Researcher: The target is the tRNA(fMet)-specific endonuclease VapC.

Target sequence: MYLLDTHYCSLILLENQAIIQTIEQIGETNIATSVITAGELIYMAENSKNKQQNLSLINHFIEDIRVYYIDEEIAKVYGQIKAALIKEFGPQQKTKRKTTKITELGFDENDLWIAAITRFHDLTLVTSDSDFTRIQTVINLTLENWRT

Starting minibinder: MRLERGEEAEERRERGERFLRRVAEDPEARELYERIKDNATLIFQAVLAGPPDDMDGTVEEMKELARAYR

Folding the sequences together gives this model.
Amino acid sequence: MYLLDTHYCSLILLENQAIIQTIEQIGETNIATSVITAGELIYMAENSKNKQQNLSLINHFIEDIRVYYIDEEIAKVYGQIKAALIKEFGPQQKTKRKTTKITELGFDENDLWIAAITRFHDLTLVTSDSDFTRIQTVINLTLENWRT
Amino acid sequence: MRLERGEEAEERRERGERFLRRVAEDPEARELYERIKDNATLIFQAVLAGPPDDMDGTVEEMKELARAYR
């Protein structure tokens, strides 16, 4: 099962033929995204000038693709990832780590949630974002970059 | 997941082609597009956020996004 990030979902929505051919070769039943990406796509539509048409497009896309959601089990994995990243990349002084924000270390909270979903369901995350290779140093993640 | 292949998909492809043609005609748009062309999320915001019948407005939206991104 391949979990596509927002970049790759955007390529599908743009009708990029290389990504469409890859999906056809893999099989559409093996393609999914996260609720995190769904939220980012909905935000883009809500913040657009042609809001109603774009919401219709995005809602149809989300209905047509498998979506992995957040629950308590994924929240446990998220907390483990966040603690591990702060320990690995944050200050050595324990009191300073307690007030360190993950964004100060260059991580996006959305990326931590995507990593938690990926790890919990043992998925293959399709991304070109190098932040996931940094996250990969503290947890076992299977990453692919489809270079489009 | 079900890939769209009908008239709606063809219309989206044709709109993307018109967008790229209009960008190529404007030297400033060409330069700014080159800065963001590998960011499909930003391109999607520009192309599908603009009205289908206002390609000049869509190109201007892309320029604003590119300036803010870099």

Modeller: Every structure and binding outcome here comes from computational prediction, not measurement.

Researcher: What does the binder swap L3Y do?

Modeller: Predicted binding is about unchanged, so the starting design stays. In the binder's opening loop, leucine rests against target E24 and E28, with a backbone hydrogen bond to E28. Tyrosine finds no lasting partner, suggesting those contacts are dispensable.

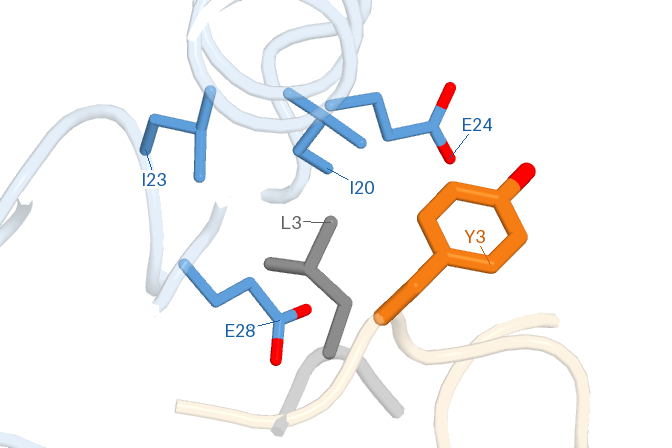
L3Y near target E24 and E28, with the old side chain gray, the new one orange and target residues blue. Throughout, dashed lines are the polar contacts of just the one model drawn; the discussion ignores those that don't recur across predictions.

Researcher: And E4M, next door?

Modeller: It is predicted to stabilize the complex and is carried forward. Glutamate only grazes target E15, whereas methionine lies against target I12, I20 and E28. A flexible, nonpolar side chain probably suits these isoleucines and avoids repelling the nearby acids.

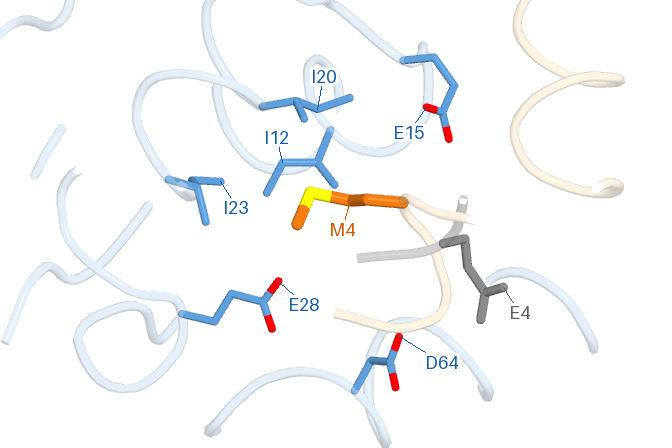
E4M with target I12, E15, I20 and E28.

Researcher: What about M1V with F44M?

Modeller: This candidate is a poorer predicted binder and is dropped. Valine keeps contact with target E28 but loses F61 and D64. In binder helix 3, methionine misses target L57 and I58, which phenylalanine reaches. Either loss could be responsible.

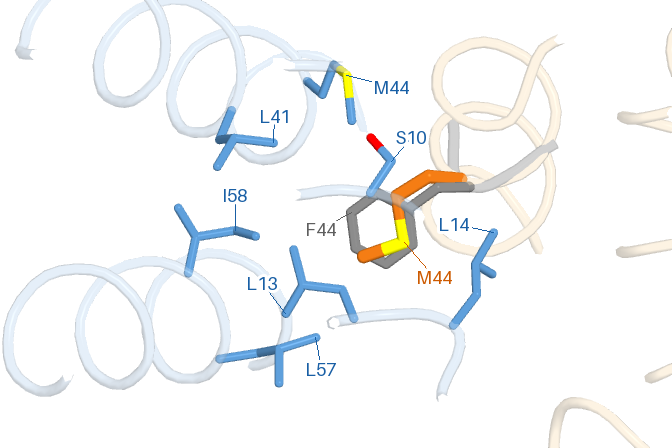
F44M with target L13, L14, L57 and I58.

Researcher: How does L48F fare, further along helix 3?

Modeller: It is predicted to destabilize the complex, so leucine stays. The backbone hydrogen bond to target N54 survives, but the ring does not reproduce leucine's packing against target M44 and N54, perhaps because its shape fits less well.

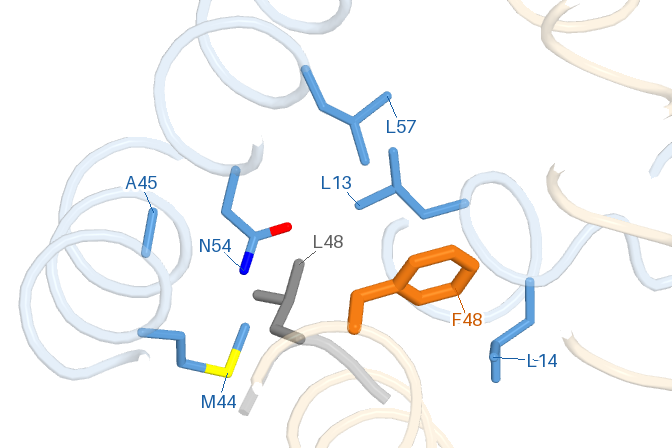
L48F with target M44, N54 and L57.

Researcher: And N39L together with L48N?

Modeller: That makes a far poorer predicted binder, and neither is kept. Beforehand, binder N39 skims target H7 and binder L48 meets target M44 and N54. The candidate cannot be placed reliably, so its contacts offer no explanation.

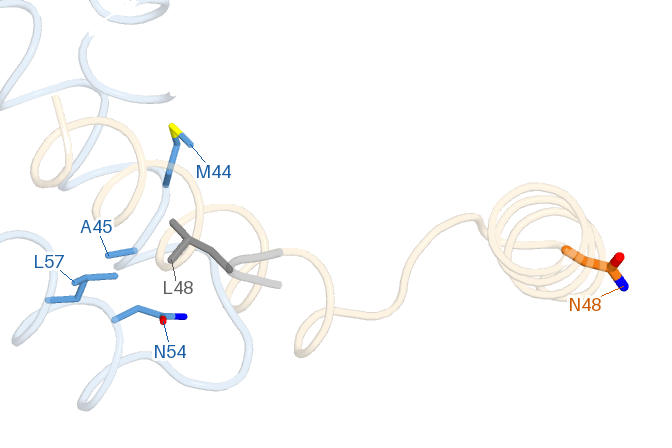
L48N laid onto the earlier design's pose, beside target M44 and N54.

Researcher: What happens with R2A?

Modeller: Predicted stability hardly moves, and arginine stays. Both residues hydrogen-bond to target D64 through their backbone, which likely makes the side chain unimportant.

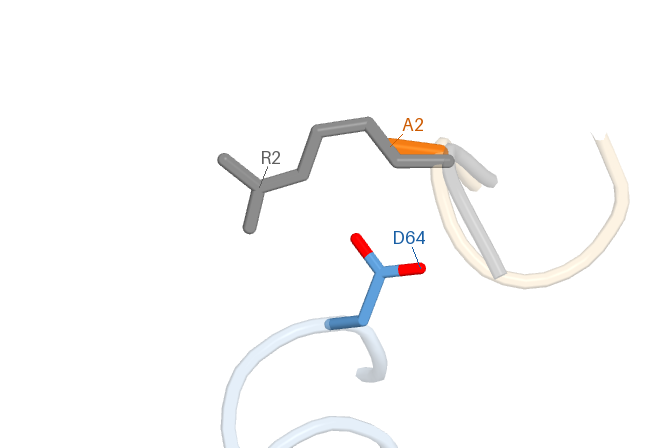
R2A beside target D64.

Researcher: And I43T, in helix 3?

Modeller: It is a poorer predicted binder than the best design so far. Both side chains touch target L14, but binder T41 and F44 lose their contacts with target S10. The smaller, polar threonine may support this nonpolar face less well.

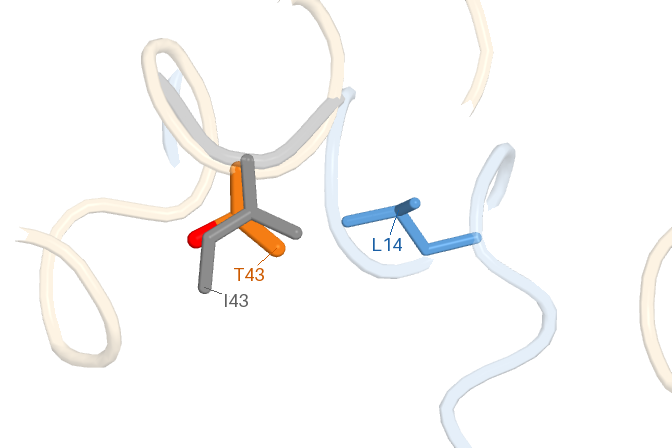
I43T beside target L14.

Researcher: What about M4R plus R21E?

Modeller: The pair is predicted to destabilize the complex and is discarded. Arginine gives up methionine's packing against target I12, I20 and E28, merely brushing E15. Binder position 21 has no persistent contact either way, so M4R is the likelier cause, though it isn't isolated.

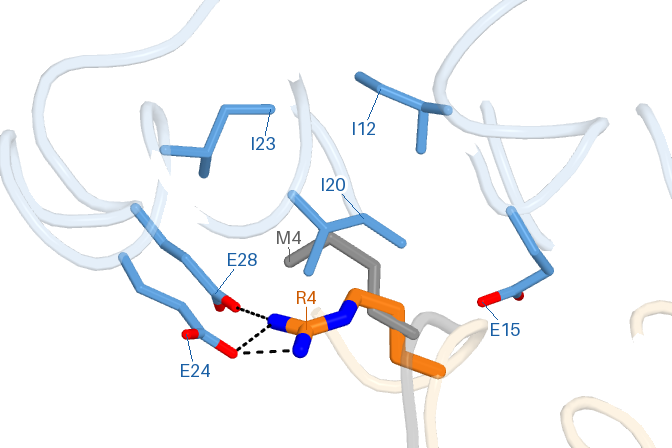
M4R with target I12, E15, I20 and E28.

Researcher: How about G16S with L48Y?

Modeller: Together they give a better predicted binder, now the best design so far. In helix 1, serine hydrogen-bonds to the backbone of target L14, where glycine has no steady partner. Tyrosine keeps the backbone bond to target N54 and trades packing against M44 and N54 for L57. Binder V47 also meets target L14. Neither swap can take the credit alone.

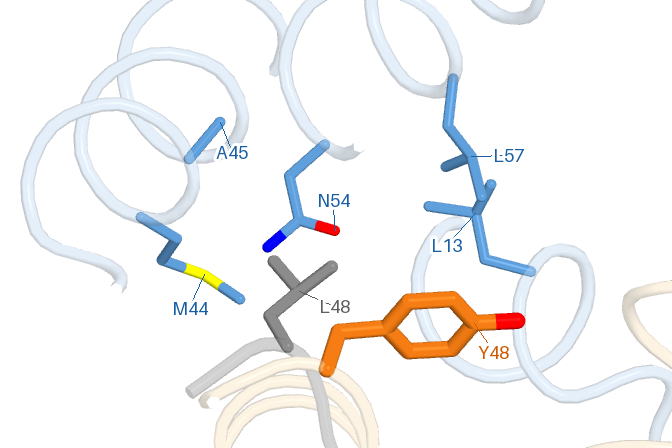
L48Y with target M44, N54 and L57.

Researcher: What does T41S do?

Modeller: It is predicted to stabilize the complex and is kept. This helix 3 position still touches target M44 but gives up T6 and a hydrogen bond to S10. Meanwhile, binder R2 and L3 gain backbone hydrogen bonds to target D64, so the smaller residue may let the binder settle differently.

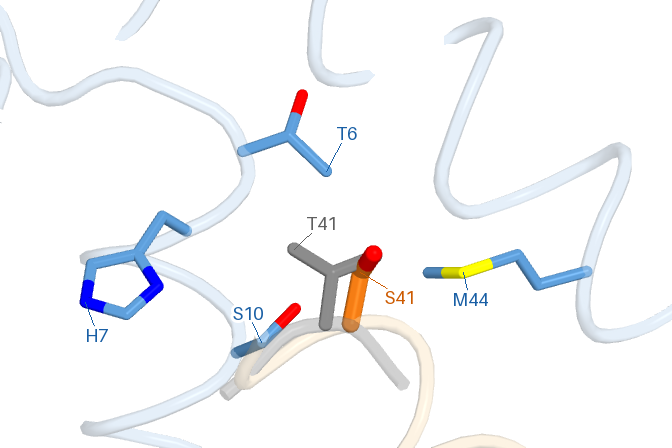
T41S with target T6, S10 and M44.

Researcher: And T58S, in helix 4?

Modeller: This candidate is a better predicted binder and becomes the best design so far. Neither residue steadily touches the target, so the contacts don't explain the gain.

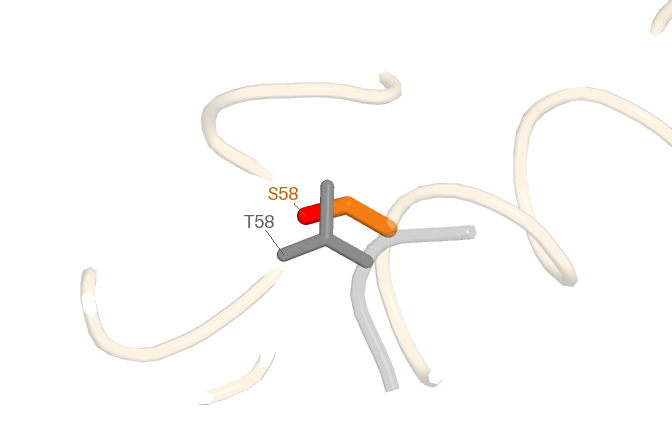
T58S, with no target residue close enough to draw.

Researcher: What about A9P?

Modeller: It is predicted to destabilize the complex greatly, so alanine stays. Both residues only graze target E15, but the binder's first three residues lose their contacts with target D64. Proline lacks a backbone amide hydrogen and may distort helix 1, shifting the preceding loop.

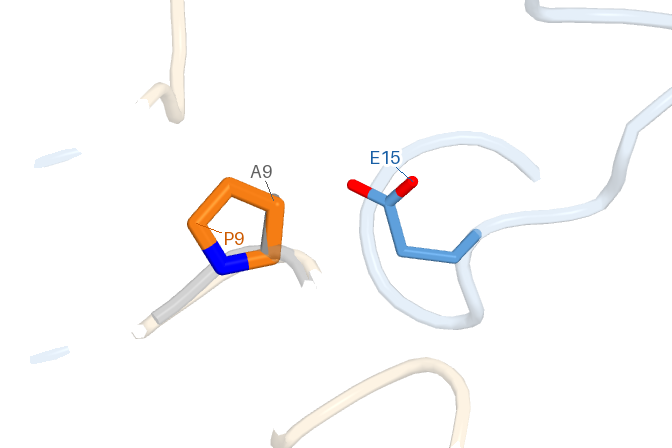
A9P beside target E15.

Researcher: How do F44L and A49T fare together?

Modeller: Predicted binding is much the same, and neither is adopted. Leucine loses target L57 and I58 but keeps L13, L14 and M44 and adds S10. In the following loop, threonine retains the backbone hydrogen bond to target K49 and adds one to N50. Gains and losses may cancel.

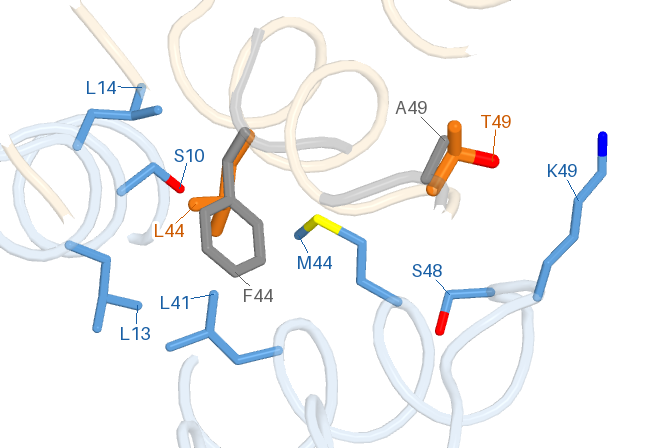
F44L and A49T with target L13, L14, M44 and K49.

Researcher: And R5K with R12K?

Modeller: The result is a poorer predicted binder, so both arginines stay. Binder R5 forms a salt bridge with target E28, while binder R12 bridges to target E15 and touches L57. The lysines form neither bridge, though binder K12 still touches target E15. Arginine's broader, longer-reaching charged group may matter.

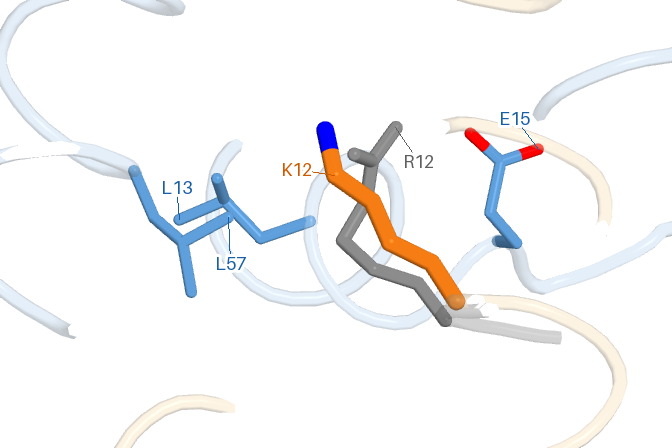
R12K with target L13, E15 and L57.

Researcher: What does R13D do, in helix 1?

Modeller: It is predicted to destabilize the complex sharply and is rejected. Arginine lies against target E15 and Q17, while aspartate keeps only E15. Putting like charges together there is a plausible cause.

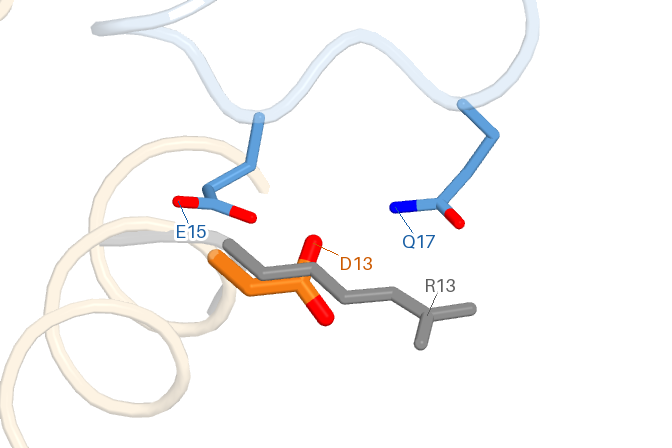
R13D with target E15 and Q17.

Researcher: What about D38E and S41L?

Modeller: They make a poorer predicted binder and are dropped. Either acid at loop position 38 bonds through its backbone to target H7. Leucine keeps target M44 and adds T6, which threonine also reaches. Bulk here may be unhelpful, though D38E could contribute.

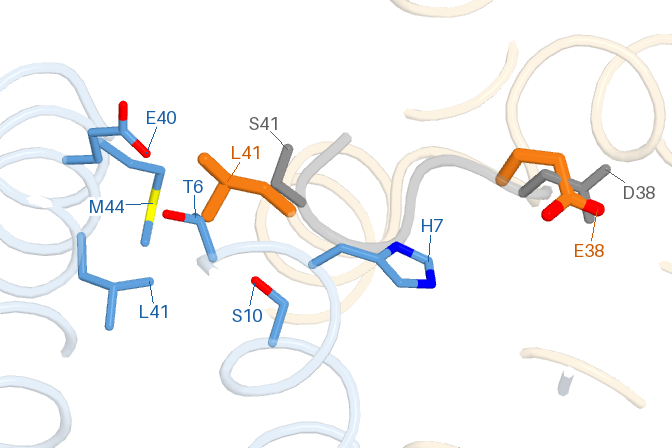
S41L and D38E with target T6, H7 and M44.

Researcher: And M1Q with F44M?

Modeller: This is a far poorer predicted binder. Glutamine loses target E28 and only skims D64, while binder R2 and L3 lose their backbone bonds to target D64. Methionine at 44 again misses target L57 and I58. The F44L candidate loses those too without a net penalty, which hints at position 1 without proving it.

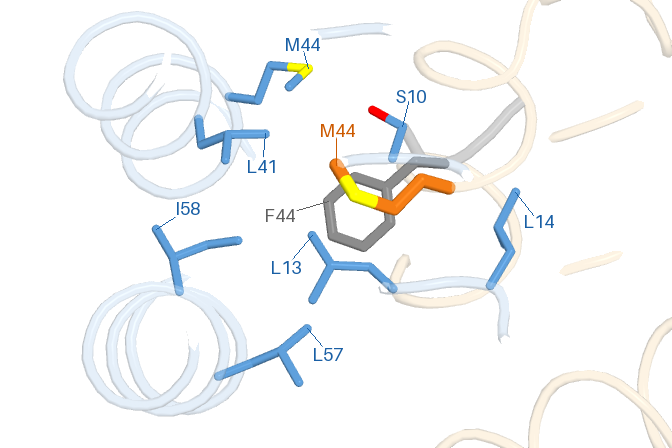
F44M with target L13, L14, L57 and I58.

Researcher: Which design is best overall?

Modeller: The one carrying E4M, G16S, T41S, L48Y and T58S, a far better predicted binder than the start, with a confidently modelled interface.

Its sequence: MRLMRGEEAEERRERSERFLRRVAEDPEARELYERIKDNASLIFQAVYAGPPDDMDGSVEEMKELARAYR

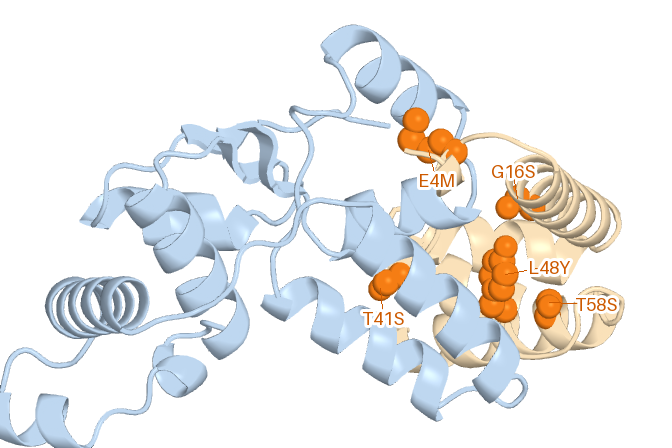
The final complex, with the target pale blue, the binder pale orange and side chains that differ from the start as orange spheres.

Researcher: What does this target want from a binder?

Modeller: The predictions favor nonpolar packing in two places. In the opening loop, binder M4 covers target I20 and I23, while binder M1, R2 and L3 hold target E28 and D64 through backbone hydrogen bonds. In helix 3, binder A40 sits against target H7, S10 and L11, and binder I43, F44 and V47 surround target L14, with the phenylalanine also reaching target L13, M44, L57 and I58.

They also favor arginines at binder positions 5, 12 and 13, facing target E28 and E15, a small serine at binder position 41, and binder S16 together with Y48.

They argue against proline at binder position 9, an acid at 13, threonine at 43 and phenylalanine at 48. Replacing binder M1 or putting a charge at position 4 also looks unfavorable, though much of that evidence comes from paired swaps.